# Side-chain swaps in a minibinder for a DUF3343 protein

The target was a DUF3343 domain-containing protein from Eubacteriales, possibly just one domain of it.

Target sequence: MAEETHTRRNFLRRDRENRCFMTFPNTTEAIKMEACCHAAGLPGRLVPVPGEITAGCGLAWMAERSWREEMEKLAENSRVIYEAVYEN

Starting minibinder, 93 residues: MIEFGGFSIDRIIKIFLELFKEEDADYSAIIYHFAKELKESGDKEFIRQFIRHLSSAVKNVKPEDEIGKLAKKVAKYFIKKLEKILKELEDES

A model of the two together, with the target as the first chain:
Amino acid sequence: MAEETHTRRNFLRRDRENRCFMTFPNTTEAIKMEACCHAAGLPGRLVPVPGEITAGCGLAWMAERSWREEMEKLAENSRVIYEAVYEN
Amino acid sequence: MIEFGGFSIDRIIKIFLELFKEEDADYSAIIYHFAKELKESGDKEFIRQFIRHLSSAVKNVKPEDEIGKLAKKVAKYFIKKLEKILKELEDES
Repeated sequence: MAEETHTRRNFLRRDRENRCFMTFPNTTEAIKMEACCHAAGLPGRLVPVPGEITAGCGLAWMAERSWREEMEKLAENSRVIYEAVYEN
Repeated sequence: MIEFGGFSIDRIIKIFLELFKEEDADYSAIIYHFAKELKESGDKEFIRQFIRHLSSAVKNVKPEDEIGKLAKKVAKYFIKKLEKILKELEDES
């Protein structure tokens, strides 16, 4: 009786998308970050925080993980108050 | 125009209506935190205007698919939470 020794797995987990999430203490700072990113041409969007993240006002700025350093610098330079950045 | 945190009511509503189209989300938490921010502001007139503008925006959204229907349902829940906050503030004054 032959068994399949390995299986291709289709993961639809968020961690496969190489995303990072910046969280904020209130809604106003989250919206400010979206505005700053749009003005700077930084890809991403405002999303509800993933269920694993219990932080802030429930909103996060989501971008590809490769943009993490630039979004952190943009927030700091624009004086956006953020709490943390989480990676998937 | 009436603003909160430097953003117009209509800008904020547009952001929320797009957010309510996101799948797999905790809308209750988002609504709770914003409602709490509004209650802490104590600005009853802003809250009245926000409810009025949100109600109008919801009526103008045509439910064409399941995502749009969900966004409308979530927005109506949002309105109910804000109406409760407004009543609490009115009862305190």

The target's site combined a helix, bearing Thr27, Ile31, Lys32 and Glu34, with a hydrophobic strand surface around Val47, Pro48 and Leu59, bordered by Arg45 and Cys57. The binder met it with its first two helices and nearby loops. All structures and binding effects here were predicted by computer, not measured in a laboratory. Each mutant was made from the best design so far, the incumbent, and compared with it.

## 1. I15S+L19V+H33P

Predicted binding after I15S+L19V+H33P was better than that of the starting design. In binder helix 1, Ser15 kept isoleucine's contact with target Ile31 and added a hydrogen bond to Glu34, a natural partner for a hydroxyl. The shorter Val19 retained target Val47, Pro48 and Leu59 and gained Leu46. In helix 2, Pro33 lay against target Cys57, as histidine had. Binder Phe16 also reached target Thr27, so smaller side chains may have let the binder settle differently. No swap could be credited alone, and all three were carried forward.

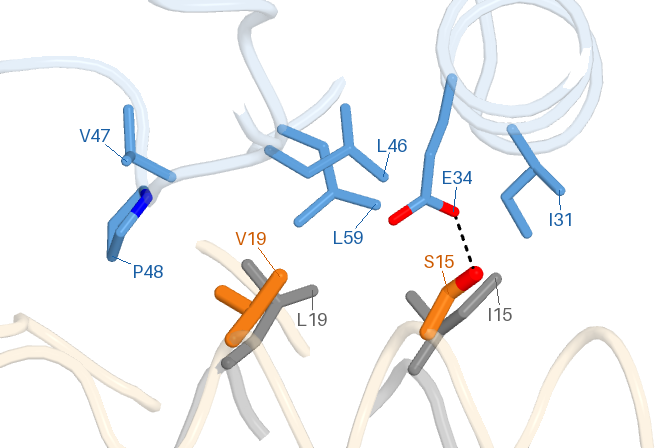
L19V and I15S near target Ile31, Glu34, Leu46 and Pro48, with old side chains gray, new ones orange and target residues blue. In every panel, a dashed line is a polar contact in that particular model; the description keeps to bonds found in a majority of the models.

## 2. F7L

In terms of modelled binding, F7L was an improvement over the incumbent. Phe7, in a binder loop, had rested against target Ile31 and Lys32; leucine kept both and added Thr28. The backbone of binder Gly5 also gained a hydrogen bond to target Lys32. A compact hydrophobic side chain apparently fitted this helix surface better than a flat ring. Leu7 was kept.

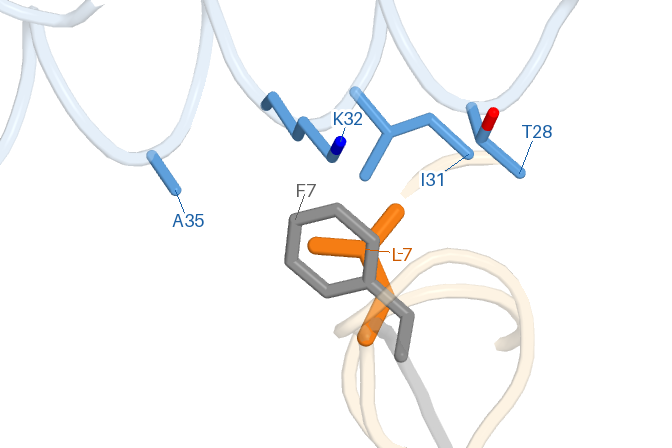
F7L beside target Thr28, Ile31, Lys32 and Ala35.

## 3. F4R+V19N+E22Y

With F4R+V19N+E22Y in place, computed binding was far weaker than for the incumbent. The pose shifted. Binder Val19 had nestled against target Leu46, Pro48 and Leu59, whereas asparagine only grazed Glu34 and Leu46. In the binder's loops, Tyr22 touched target Arg45 without glutamate's salt bridge, while Arg4 still met target Thr28. Losing hydrophobic packing and a charge pair together probably explained the drop.

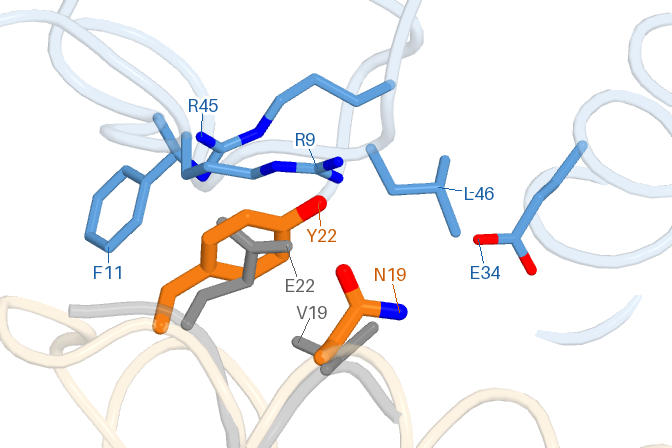
E22Y and V19N near target Glu34, Arg45 and Leu46, with the old binder laid onto the new pose.

## 4. F4K+F34L+E37A

Given F4K+F34L+E37A, binding was expected to be greatly diminished. The mutant could not be placed reliably on the target. Previously, binder Phe4 had touched target Thr28, and Phe34 in helix 2 had covered target Thr27. Binder Glu37 had hydrogen-bonded to that threonine's side chain and backbone, which alanine's methyl group cannot do. The hold on the start of the target helix may thus have been lost.

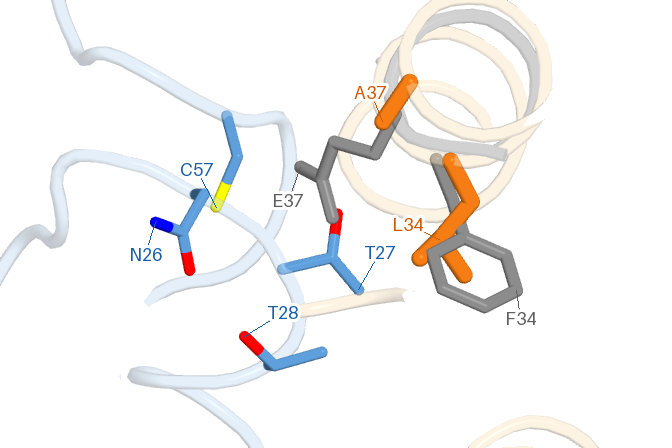
E37A and F34L laid onto the earlier pose, near target Asn26, Thr27 and Thr28.

## 5. R11T

Predicted binding after R11T was on par with that of the incumbent. Arg11, in binder helix 1, had leaned on target Ile31 and formed a salt bridge with Glu34; the short, neutral threonine merely brushed Ile31. The bridge seemed to add little, as is common when water competes for surface charges. The incumbent stayed.

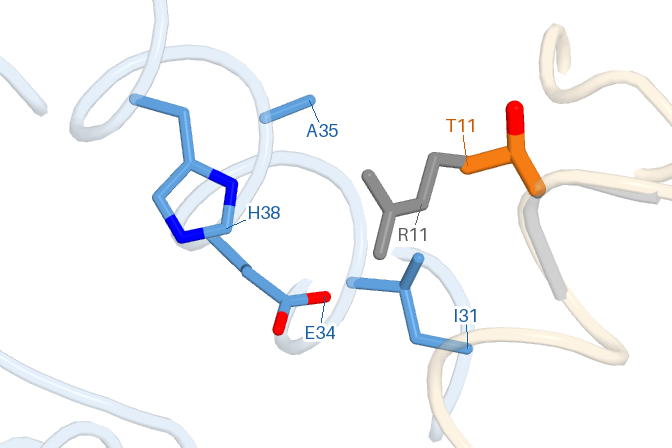
R11T facing target Ile31, Glu34, Ala35 and His38.

## 6. G5A+A25V+I30E

For modelled binding, G5A+A25V+I30E was a large step backward. In binder helix 2, Glu30 occupied isoleucine's place against target Pro48 and Leu59, where shedding water from a charged group would probably be costly. In the loops, Ala5 touched target Thr28 but lacked glycine's backbone hydrogen bond to target Lys32, and Val25 made less contact with target Pro48 than alanine had. Any of these could have contributed.

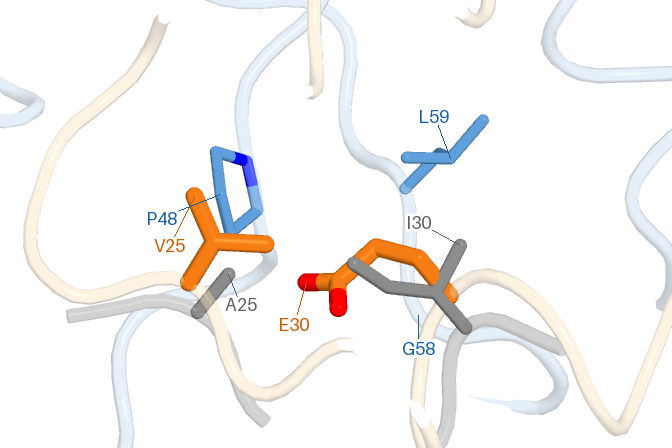
I30E and A25V beside target Pro48, Gly58 and Leu59.

## 7. G5E+P33W+F34Y

With G5E+P33W+F34Y in place, binding was predicted to be much weaker. Binder Glu5 kept the backbone hydrogen bond to target Lys32 but brought its negative charge near target Glu29. Trp33 and Tyr34 retained their respective target partners, Cys57 and Thr27, while contacts elsewhere with target Ile31, Val47 and Pro48 were lost. Repulsion, added bulk or both may have unsettled the fit.

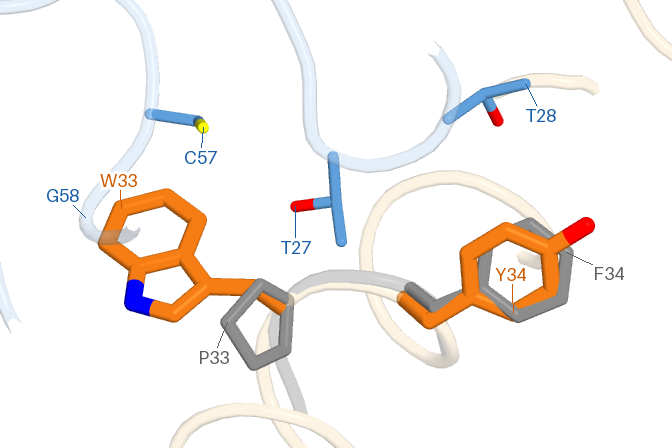
P33W and F34Y near target Thr27 and Cys57, with the old binder laid onto the new pose.

## 8. R11Y+I31T+P33N+D65T

Given R11Y+I31T+P33N+D65T, expected binding was essentially unaltered. Binder Tyr11 replaced the salt bridge to target Glu34 with a hydrogen bond and lay across Ile31 and Ala35. Asn33 added a hydrogen bond to the backbone of target Cys57, but binder Gly5 lost its bond to target Lys32. Binder positions 31 and 65 had no lasting target contact before or after. Gains and losses may have cancelled, and none of the swaps was kept.

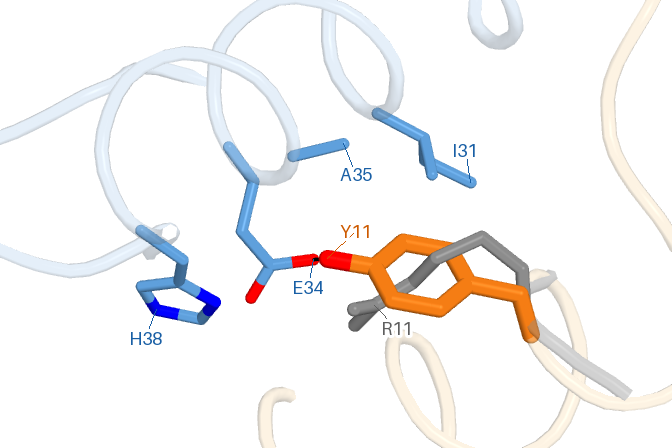
R11Y beside target Ile31, Glu34, Ala35 and His38.

## 9. I9V+R11Y+A29R+V74A

Computed binding after I9V+R11Y+A29R+V74A was better than that of the incumbent. Binder Tyr11 gave up arginine's salt bridge, spread its ring over target Ile31, Glu34 and Ala35, and hydrogen-bonded to His38. In helix 2, Ala29 had scarcely reached target Gly58, whereas the long arginine touched Val49 and hydrogen-bonded to the backbone of Val49 and Ile53 in a target loop. Binder Glu37 gained a hydrogen bond to target Thr28, although binder Phe4, Gly5 and Ala25 lost contacts.

Binder positions 9 and 74, in helices 1 and 4, stayed off the interface, so any effect of theirs was presumably indirect. All four swaps were carried forward, their separate contributions unresolved.

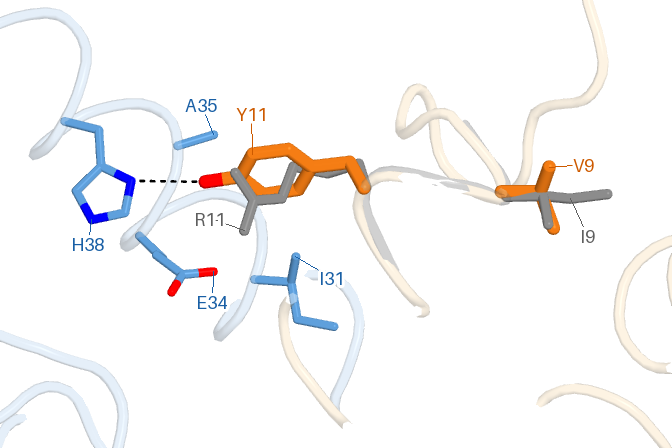
R11Y and I9V, shown with target Ile31, Glu34, Ala35 and His38.

## 10. R29K

In terms of predicted binding, R29K was neither a gain nor a loss. Lysine preserved the binder's charge but lost the hydrogen bonds to target Val49 and Ile53, only skimming Gly58. Those bonds therefore appeared dispensable, however convincing they looked. The incumbent kept Arg29.

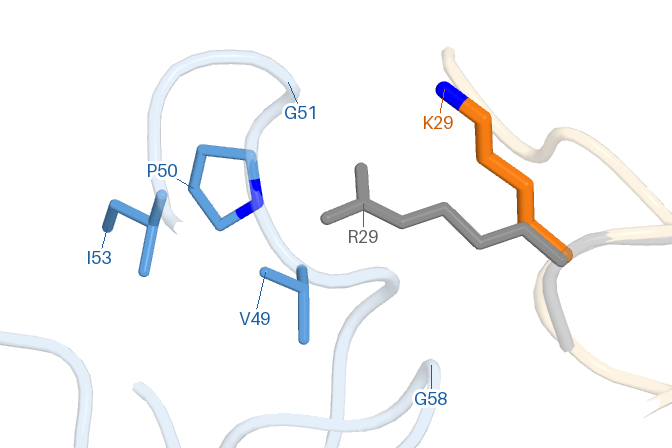
R29K near target Val49, Ile53 and Gly58.

## 11. L7I+F16K+P33A

With L7I+F16K+P33A in place, modelled binding was far weaker than for the incumbent. Phe16, in binder helix 1, had pressed against target Thr27; lysine hardly reached Thr27 or Leu59. Ile7 kept target Ile31 but exchanged Lys32 for Thr28, and Ala33 still met target Cys57. Replacing an aromatic ring with a charge near hydrophobic surface was a plausible cause, though it was not tested alone.

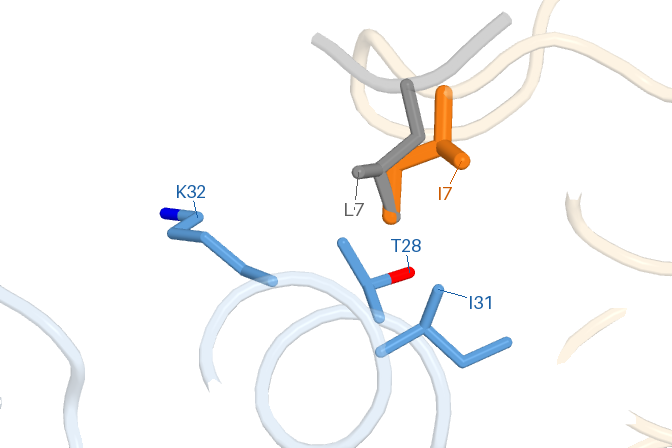
L7I beside target Thr28, Ile31 and Lys32.

## 12. L7P+A25V+R29Q+E37K

Given L7P+A25V+R29Q+E37K, binding was expected to be sharply diminished. No trustworthy pose emerged, leaving only the old contacts as clues. Binder Glu37 had hydrogen-bonded to target Thr27 and Thr28 at the start of a helix, a setting that generally favors negative charge and would probably suit lysine poorly. Proline might also have distorted the binder loop facing target Ile31 and Lys32. The effects of the other swaps, near target Pro48 and Val49, could not be separated.

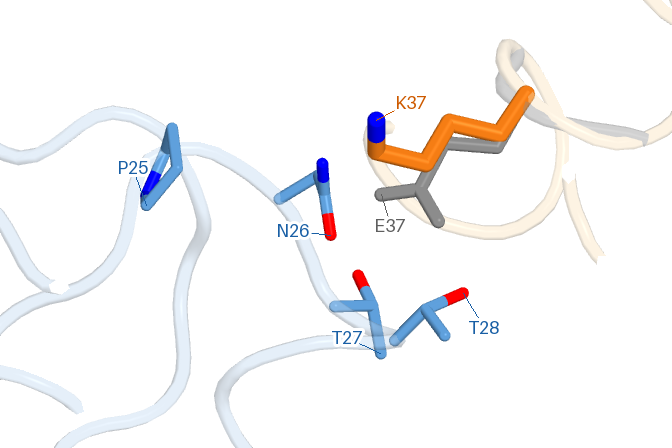
E37K laid onto the earlier pose, near target Asn26, Thr27 and Thr28.

## 13. F34K

Predicted binding after F34K was far worse than that of the incumbent. Binder Phe34 had sat against target Thr27, and this swap alone left the complex without a dependable arrangement. The ring probably supplied nonpolar packing, for the interface or the binder's own fold, that a flexible, charged side chain could not replace.

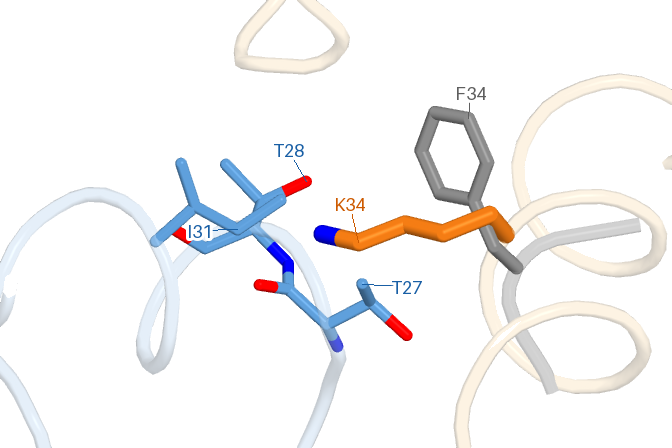
F34K laid onto the earlier pose, beside target Thr27, Thr28 and Ile31.

## 14. L7Y+E22L+R29W

For computed binding, L7Y+E22L+R29W was a step backward. Binder Leu22 still touched target Arg45, Val47 and Pro48 but could not form the salt bridge. Trp29 lost arginine's hydrogen bonds to the target loop. Tyr7 added contact with target Ala35, while binder Tyr11 lost target Glu34 and His38, and binder Ser15 lost target Ile31. Since R29K had shed the loop bonds harmlessly, the missing charge pair or crowding by the new rings seemed likelier causes.

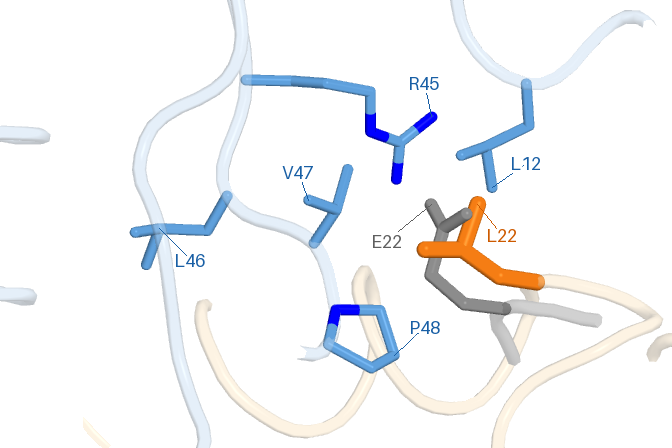
E22L near target Arg45, Val47 and Pro48.

## 15. L7F+Y11F+F34K

With L7F+Y11F+F34K in place, predicted binding was much weaker. The binder's position became uncertain. Phe7 undid an earlier gain beside target Ile31, and binder Phe11 lacked the hydroxyl for bonding to target His38. F34K, opposite target Thr27, had already caused a large drop alone and was probably sufficient here.

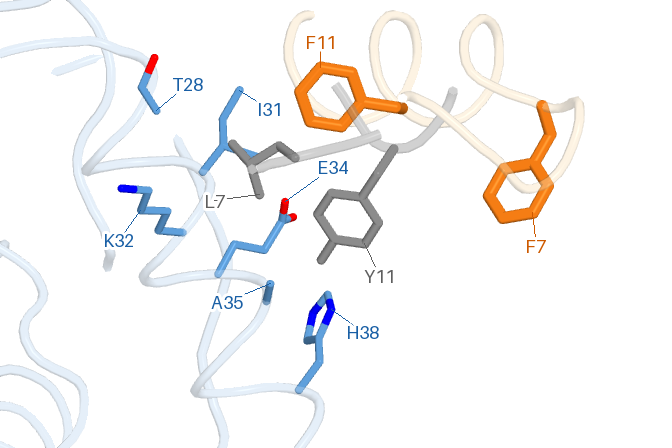
Y11F and L7F laid onto the earlier pose, near target Ile31, Lys32, Glu34 and His38.

## 16. L7D+Y11K+V19F+E37N

Given L7D+Y11K+V19F+E37N, expected binding was greatly diminished. The binder adopted a different pose. Its charged Asp7 left the target Ile31 and Lys32 surface, and Lys11 traded tyrosine's contacts for a salt bridge to target Glu34. The bulky Phe19 met target Phe11 and Pro48, losing Leu46 and Leu59. Asn37 hydrogen-bonded to the backbone of target Pro25 instead of Thr27 and Thr28. The new contacts apparently could not compensate for those lost.

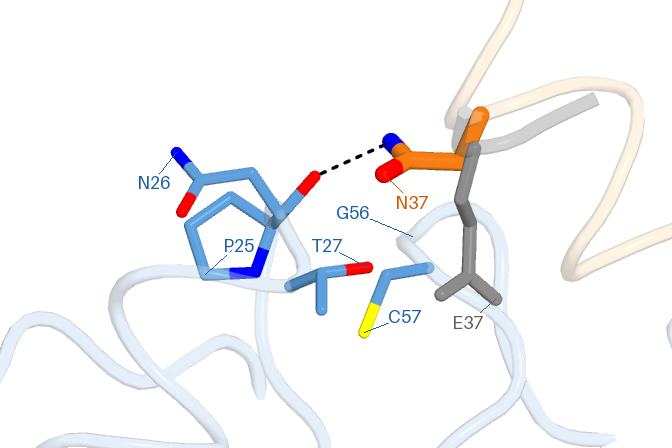
E37N near target Pro25, Asn26, Thr27 and Cys57, with the old binder laid onto the new pose.

## The resulting design and the target's preferences

The best design overall was mutant 9, which carried F7L+I9V+R11Y+I15S+L19V+A29R+H33P+V74A and was predicted to bind far better than the start.

Final sequence: MIEFGGLSVDYIIKSFLEVFKEEDADYSRIIYPFAKELKESGDKEFIRQFIRHLSSAVKNVKPEDEIGKLAKKAAKYFIKKLEKILKELEDES

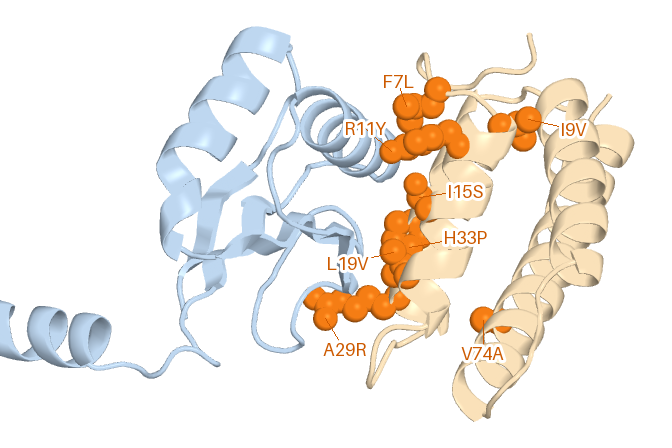
The final complex, with the target pale blue, the binder pale orange and side chains that differ from the start as orange spheres.

The predictions favored hydrophobic side chains of suitable size. Single swaps gave the clearest evidence: leucine over phenylalanine at binder position 7, against target Ile31 and Lys32, and phenylalanine over lysine at position 34, against target Thr27. Combined swaps also pointed to an aromatic Phe16 on the binder, and to aliphatic Val19 and Ile30 covering target Pro48 and Leu59.

Around that packing, the favored designs paired binder Glu37 with the start of the target helix, Glu22 with target Arg45, a small polar Ser15 with target Glu34, and a compact Pro33 with target Cys57, although none was tested alone. Binder Tyr11 and Arg29 arrived with a gain, but both positions tolerated some substitution.

The predictions disfavored mutants that put charged or polar groups at the hydrophobic positions, removed binder Glu22 or Glu37, or placed large rings at positions 7, 19 or 33. An extra surface hydrogen bond or salt bridge did not by itself ensure stronger predicted binding.